# Tuning a helical minibinder against a Gossypium capsid-like protein

The target is a Ty3 transposon capsid-like protein domain-containing protein from Gossypium, possibly just one domain of it: MYARGIREHFGTDSFIDPMTELVILKQHGSVDQFHDGFLSLLNLLNLPEQHALSIFISNLKTEIGQYLKLFKPQTLVEGYNLARQVKNIVLGQVKKGFTVGSASSSS

The starting design is an 80-residue minibinder: SELEELEAEELRLEVRIRILRAGIKLQRQWYRENLRALRAGDREARRRKAEIRESIRDAKRIIRRLKRRLRRVRRRIRAQ

In silico complex, binder last:
Amino acid sequence: MYARGIREHFGTDSFIDPMTELVILKQHGSVDQFHDGFLSLLNLLNLPEQHALSIFISNLKTEIGQYLKLFKPQTLVEGYNLARQVKNIVLGQVKKGFTVGSASSSS
Amino acid sequence: SELEELEAEELRLEVRIRILRAGIKLQRQWYRENLRALRAGDREARRRKAEIRESIRDAKRIIRRLKRRLRRVRRRIRAQ
């Protein structure tokens, strides 16, 4: 009884388990912000790169992750570089194109 | 409007095709950078080359499908 209470109490410190945080970390904003957050958590862990890469791909925005699943990068560097190229192509099209108006589709 | 929806679809298809082409270009760059390992018969490099060839084939198949859809969308834009 006593040992269980102590173990649970220590597990609830101010820093949540880095592995749990890594698994639930999703891309909501930029690829760069996601990558920086991902690396910060990964540095707290002793995780083989191929497992880390699988989590990284899974937690990107769905469309970006699909391209990485297709091209099957072998390292985090390769995966991040491809994800950045996806971002850069998308941003380049927005700058060149008229913003065609998700707003007009709401009417 | 219907035209604005078609133009948004056109842009989305163009972006997807460009992304796939960029991925193929990166895969071909890998081959050039790893030519020595391939010539030496490195087993890991051979395995990766085979994966890359498959990935490029799959990407080209997707590009062909997207180009067909892109042509249909562009035709509808011209017809208003």

The site is mostly helical. Binder helix 1 lies across target Y67 and F71 and a second patch formed by target V86, I89, V90 and Q93. Helix 2 meets target L70, F71 and the loop carrying K72 and Q74. Every structure and binding outcome here is predicted, not measured.

Each trial mutates the running best, the binder that leads the prediction so far, and is compared with it. Mutations carry forward only where stated.

## Helix 1 and the target's helices

Trial 1 makes R18Y/Q27W. Binder R18 rests on target I89 and hydrogen-bonds to Q93, while binder Q27 touches target F71 and bonds to its backbone. The variant scores far below the start. It has no reliable predicted pose, perhaps because large rings fit poorly where flexible polar side chains sat.

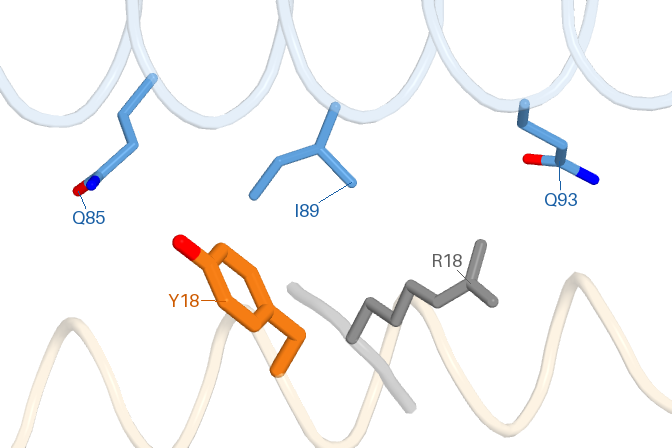
R18Y near target Q85, I89 and Q93, with the old side chain gray, the new one orange and target residues blue. The close-ups each come from a single predicted structure, whose polar contacts are dashed; a bond that most other predictions lack is treated as absent in the text.

Trial 2 tries R16A/A22V. Binder R16 forms a salt bridge with target E63, and binder A22 grazes target Q85 and I89. The pair comes out behind in the prediction. A16 only brushes target Y67, V22 presses on target Q85 and I89, and binder R18 stops packing against target Q93. Valine may nudge the helix aside, though its effect is not isolated.

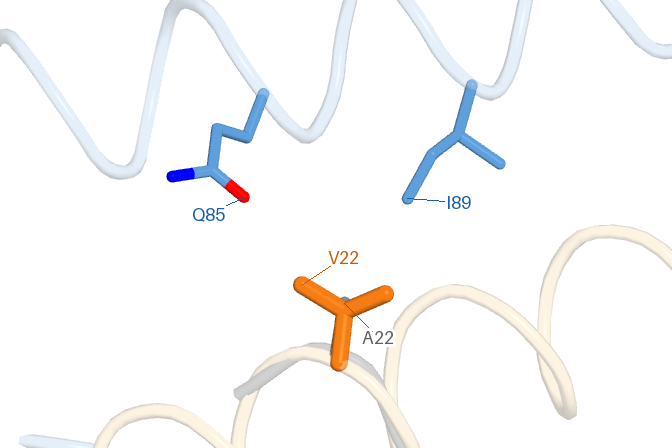
A22V beside target Q85 and I89.

Trial 3, R16Y/L20E/A22V, changes the same two positions plus binder L20, which lies against target Y67 and F71. It falls far behind in the prediction, with no dependable pose. A plausible cost is burying glutamate's charge against two aromatic rings.

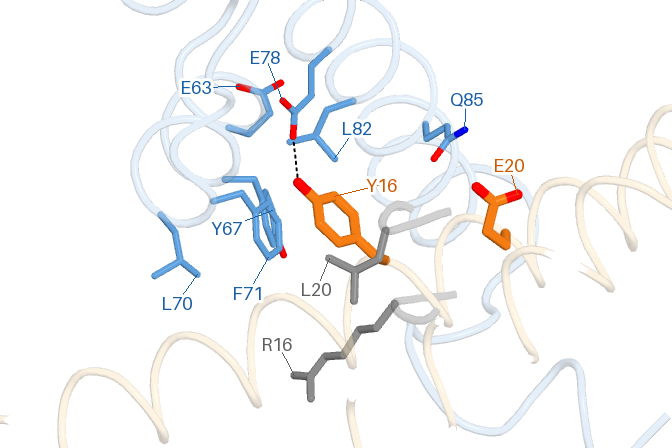
R16Y/L20E with target E63, Y67, L70 and F71.

Trial 4, R16E/R18E, reverses the charges of the arginine paired with target E63 and the one on target I89 and Q93. It scores above the start and becomes the running best. E16 loses the salt bridge and skims target Y67, while E18 keeps the I89 contact and Q93 hydrogen bond. These contacts do not explain the gain, but the salt bridge appears dispensable.

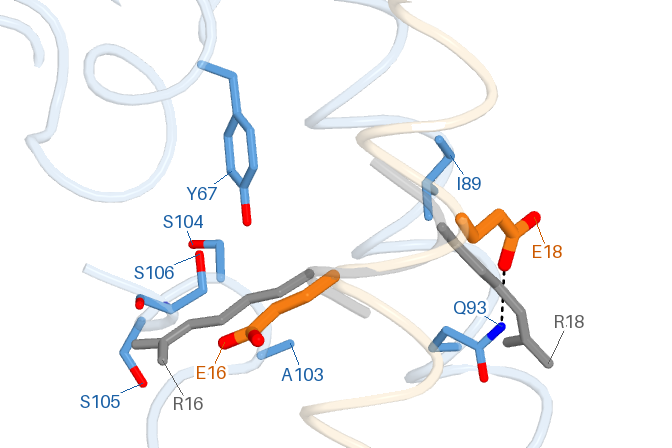
R16E/R18E with target Y67, I89 and Q93.

Trial 5 makes E16Y/L26M, where binder E16 hardly reaches target Y67 and binder L26 sits on target L82. The prediction puts it far behind the running best and cannot place it reliably. Tyrosine at 16 also appears in trial 3, so a ring may be awkward there.

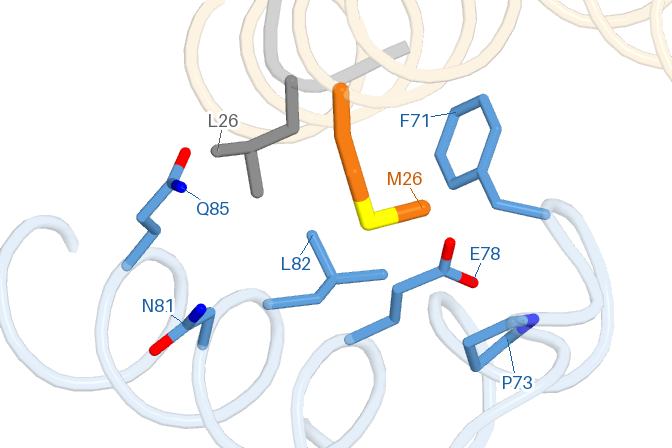
L26M among target F71, N81, L82 and Q85.

## Around target Y67 and F71

In trial 6, L20M/A59E replaces two binder residues that meet target F71 from different helices, with L20 also covering target Y67. The result scores far below the running best, and no convincing complex emerges. Glutamate is probably too large and polar for alanine's place beside the ring, although methionine may contribute.

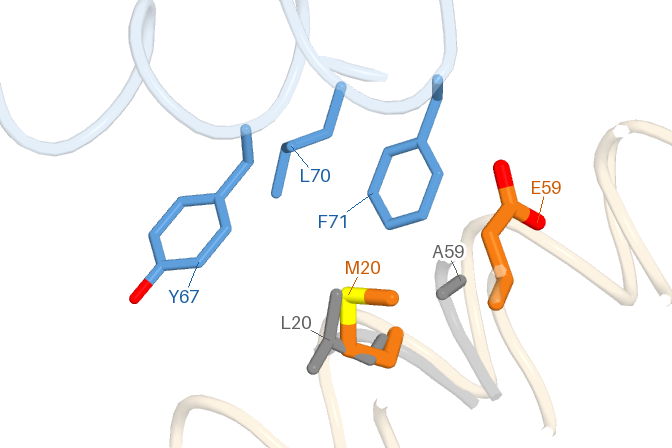
L20M/A59E with target Y67, L70 and F71.

Trial 7 combines E16S/I24F/S55V. Binder E16 skims target Y67, binder I24 and S55 touch target F71, and S55 hydrogen-bonds to the target L70 backbone. This set comes out far behind in the prediction. Its pose is uncertain, so crowding of target F71 by the new phenylalanine is only a guess.

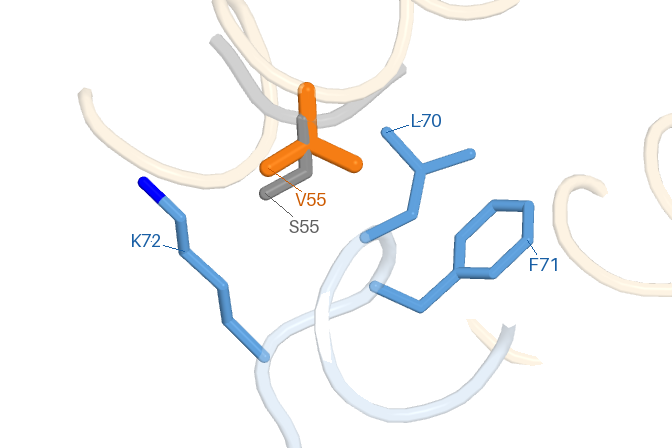
S55V beside target L70, F71 and K72.

## The rim of the interface

Trial 8 is R12F/E16G/E51Q. Binder R12 has no lasting target contact, while E16 and E51 lightly touch target Y67 and Q74, respectively. It scores far below the running best and lacks a trustworthy pose. Such faint contacts explain little, though glycine may loosen helix 1.

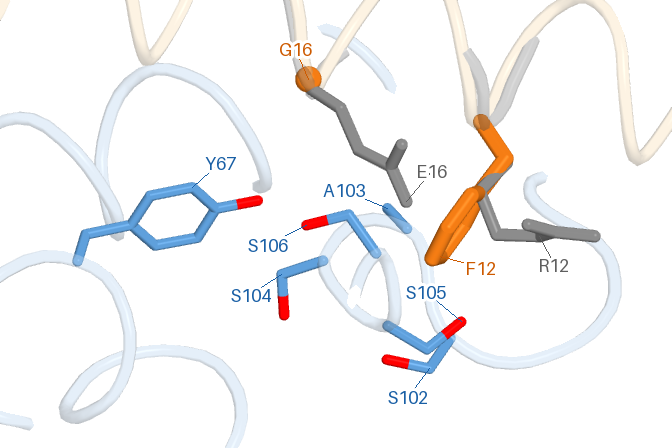
R12F/E16G laid onto the earlier design's pose, with target Y67 and S102 through S106.

Trial 9, R12P/L26M, changes that same free arginine and the leucine on target L82. It comes out ahead in the prediction, and both mutations carry forward. M26 reaches target N81 as well as L82, P12 makes no stable contact, and binder I62 leaves target L70. Methionine's longer, flexible chain may suit this spot, but proline, which can bend a helix, could also matter.

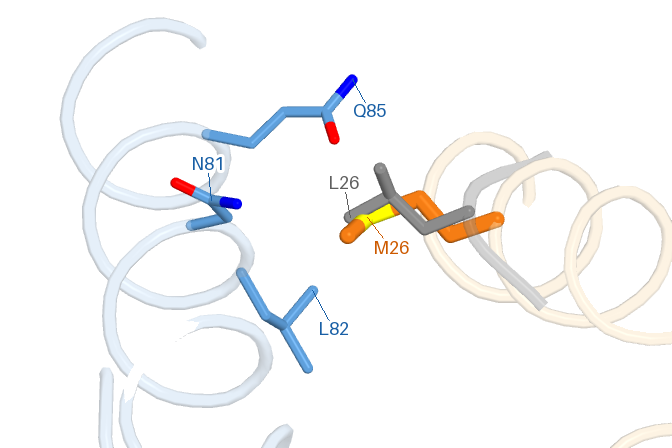
L26M with target N81, L82 and Q85.

Trial 10 makes V15L/R48Q. Binder V15 lies on target V90 and Q93, and binder R48 bonds to the target K72 backbone while resting on Q74. The pair scores far below the running best. L15 trades target V90 for I89, and Q48 keeps target Q74 but loses the backbone bond. Glutamine may lack the reach that this loop requires.

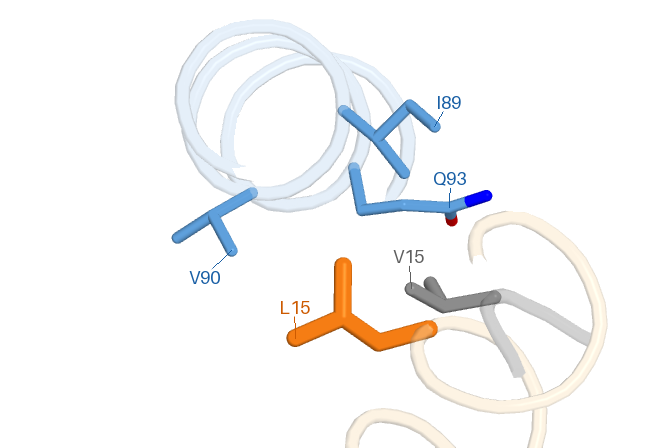
V15L beside target I89, V90 and Q93.

## From target Y67 to the loop

Trial 11 tries L20Y/S55K, replacing the leucine on target Y67 and F71 and the serine bonded to the target L70 backbone. In the prediction it lands far behind. The binder shifts: Y20 meets target L70 and F71, K55 loses the backbone bond, and binder E18 loses its bond to target Q93. Binder M26 leaves target N81 for F71 and P73. Added bulk probably forces the rearrangement.

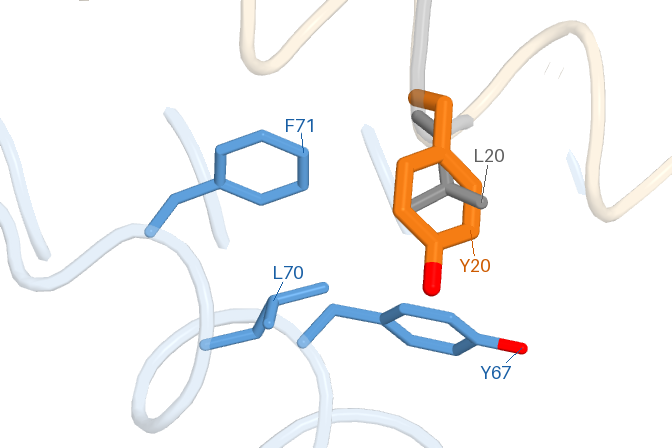
L20Y with target Y67, L70 and F71.

Trial 12, R48E/A59G, alters the arginine on target K72 and Q74 and the alanine on target F71. It scores far below the running best. E48 still touches target Q74, G59 scarcely reaches F71, and the hydrogen bonds to target K72 and Q93 disappear. Either mutation could be responsible, since glutamate cannot donate arginine's hydrogen bond and glycine has no methyl to offer the ring.

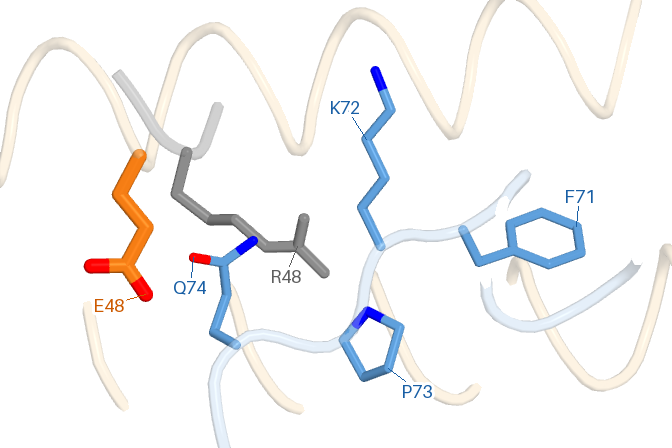
R48E beside target F71, K72, P73 and Q74.

Trial 13 makes E16D/Q27S/L66D. Binder E16 by now rests on target Y67, binder Q27 holds target F71 and its backbone, and binder L66 has no regular target partner. The trio scores above the running best and replaces it. D16 adds a hydrogen bond to target Y67, S27 nearly lets go of F71, and D66 stays free. Shorter aspartate may position its carboxylate better for the tyrosine, though no single mutation can take the credit.

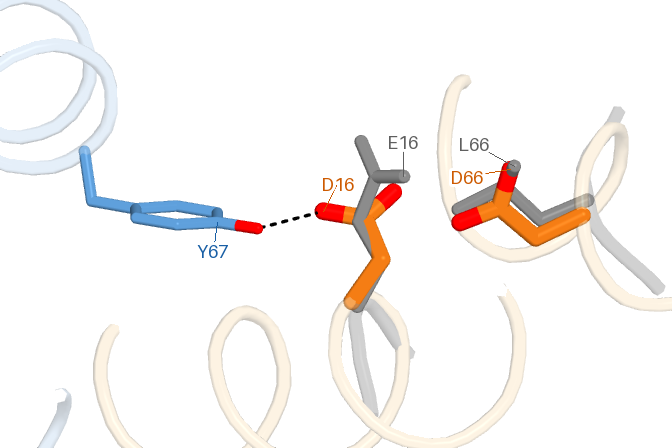
E16D/L66D with target Y67.

In trial 14, D16H/I19E replaces that aspartate and binder I19, which nestles among target Y67, V86 and I89. The variant comes out far behind in the prediction, without a credible pose. A charge in this hydrophobic cluster is the likely problem, and histidine may also forfeit the bond to target Y67.

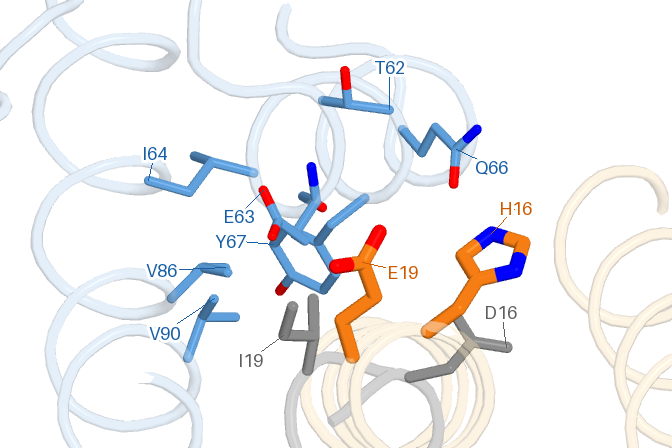
D16H/I19E with target E63, Y67, V86 and V90.

Trial 15 is L20Q/R48M. Binder L20 covers target Y67 and F71, and binder R48 now hydrogen-bonds to target Q74. This pair scores far below the running best, and its placement is unresolved. Both swaps plausibly mismatch their surroundings, with a polar amide facing the rings and a nonpolar chain facing the loop.

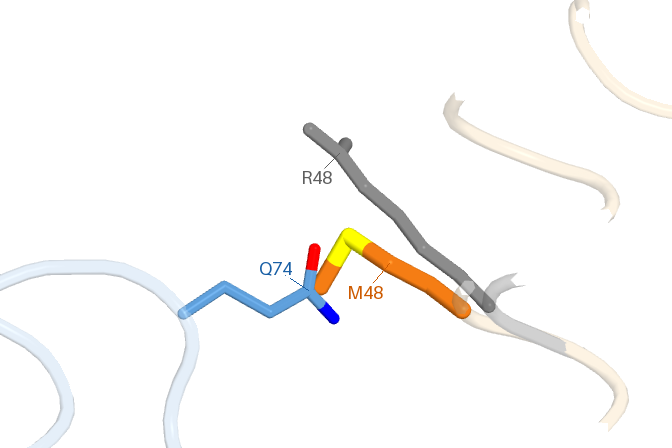
R48M laid onto the earlier design's pose, beside target Q74.

## The two flanks of the site

Trial 16 makes V15P/W30L, where binder V15 contacts target Q93 and binder W30 grazes target Q74. It comes out behind in the prediction. P15 keeps target Q93 and L30 reaches target E78, while binder E51 gains a bond to target Q74 and binder I62 returns to target L70. Binder L11 loses target Q93, however, suggesting that proline distorts this stretch of helix.

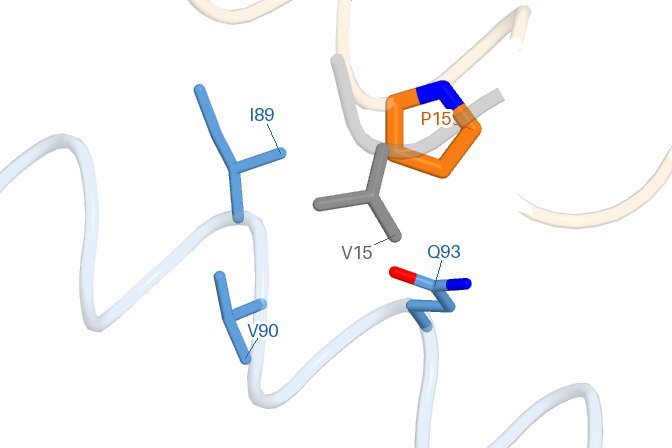
V15P with target I89, V90 and Q93.

Trial 17, M26W/A59Y, enlarges the methionine on target N81 and L82 and the alanine on target F71. The design scores far below the running best. W26 spreads over target F71, P73, E78 and L82, and Y59 bonds to the target L70 backbone. Binder S55 loses its own bond there, and both it and binder L20 lose target F71. The new rings seem to displace better-fitting contacts.

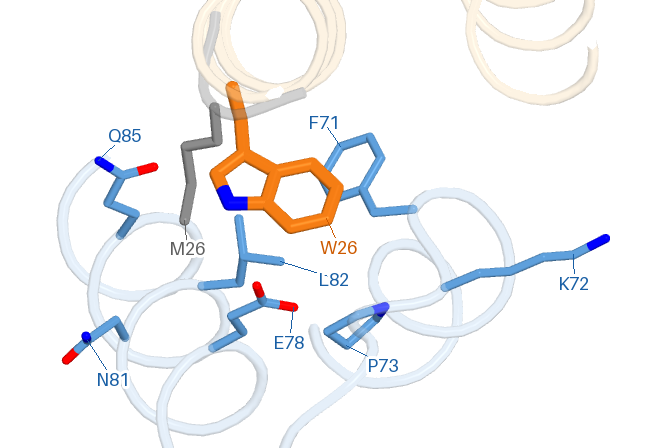
M26W among target F71, P73, E78 and L82.

## Both binder helices at target F71

Trial 18 combines E4Y/I24V/S55V. Binder E4 has no consistent target contact, binder I24 and S55 touch target F71, and S55 bonds to the target L70 backbone. It scores about level with the running best, which stays. Y4 remains free, V24 recedes from target F71, and binder D16 stops packing on target Y67. V55 lies against target F71 and K72, perhaps offsetting its lost hydrogen bond.

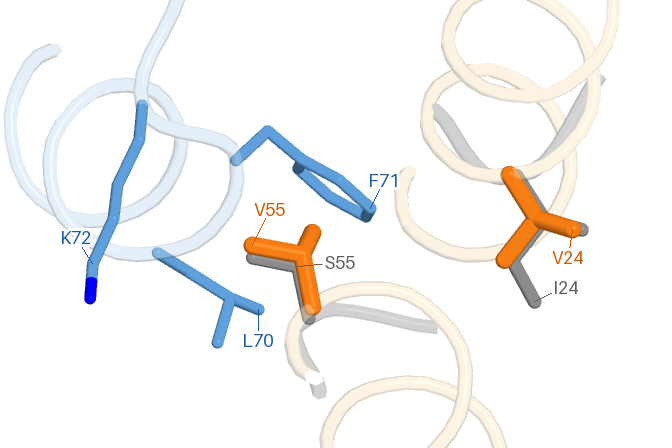
I24V/S55V with target L70, F71 and K72.

Trial 19, I24L/M26L/S55N, changes the same two neighbors of target F71 and the methionine on target N81 and L82. The prediction leaves it far behind. L24 hardly meets target F71, L26 loses target N81, and N55 bonds to the backbone of target F71 instead of L70. Several small losses of fit may add up.

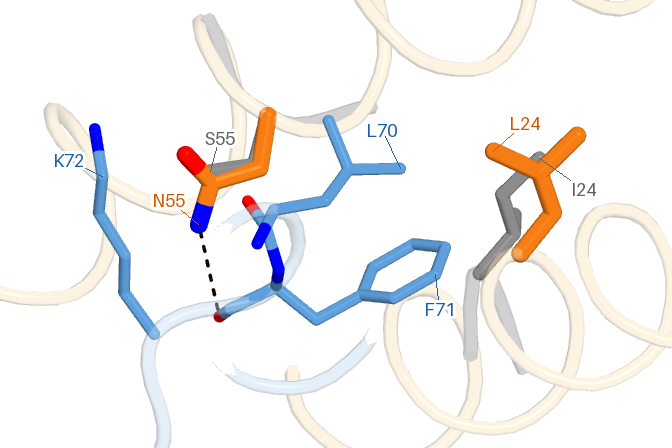
I24L/S55N with target L70, F71 and K72.

## The whole interface

The overall best is the trial 13 design, which carries R12P/R16D/R18E/L26M/Q27S/L66D relative to the start. It scores far above the starting design, and its interface is confidently predicted.

Its sequence is: SELEELEAEELPLEVDIEILRAGIKMSRQWYRENLRALRAGDREARRRKAEIRESIRDAKRIIRRDKRRLRRVRRRIRAQ

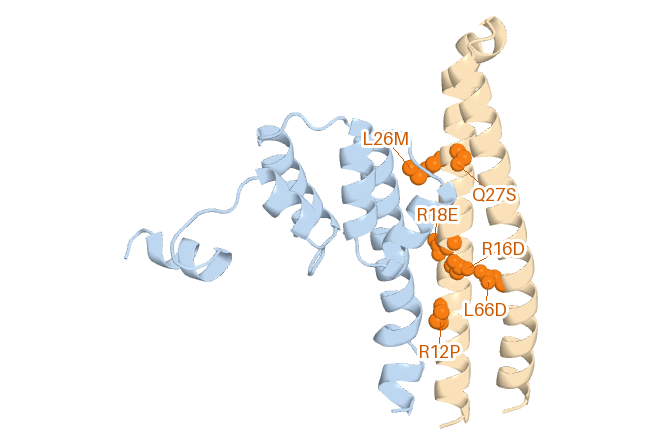
The final complex, with the target pale blue, the binder pale orange and side chains that differ from the start as orange spheres.

Because every trial changes several residues, preferences at single positions are inferences. The predictions favor a snug hydrophobic center, with binder I19 against target Y67, V86 and I89, and binder L20, I24 and a small A59 around target F71. Binder position 55 also seems best kept compact: serine bonds to the target L70 backbone, and valine is tolerated in one combination.

Around that center, the predictions favor binder D16 hydrogen-bonding to target Y67, binder E18 to target Q93, and a long donor, binder R48, to the target loop at Q74. On the flanks, binder L11 and V15 offer aliphatic surfaces to target Q93, and flexible binder M26 spans target N81 and L82.

They disfavor charge at binder positions 19, 20 and 59, replacement of L20 or R48, and added rings at 16, 24, 26 or 59. Extra contacts alone do not raise predicted affinity, so the safer course is to preserve the fit around target Y67 and F71 while exploring the edges.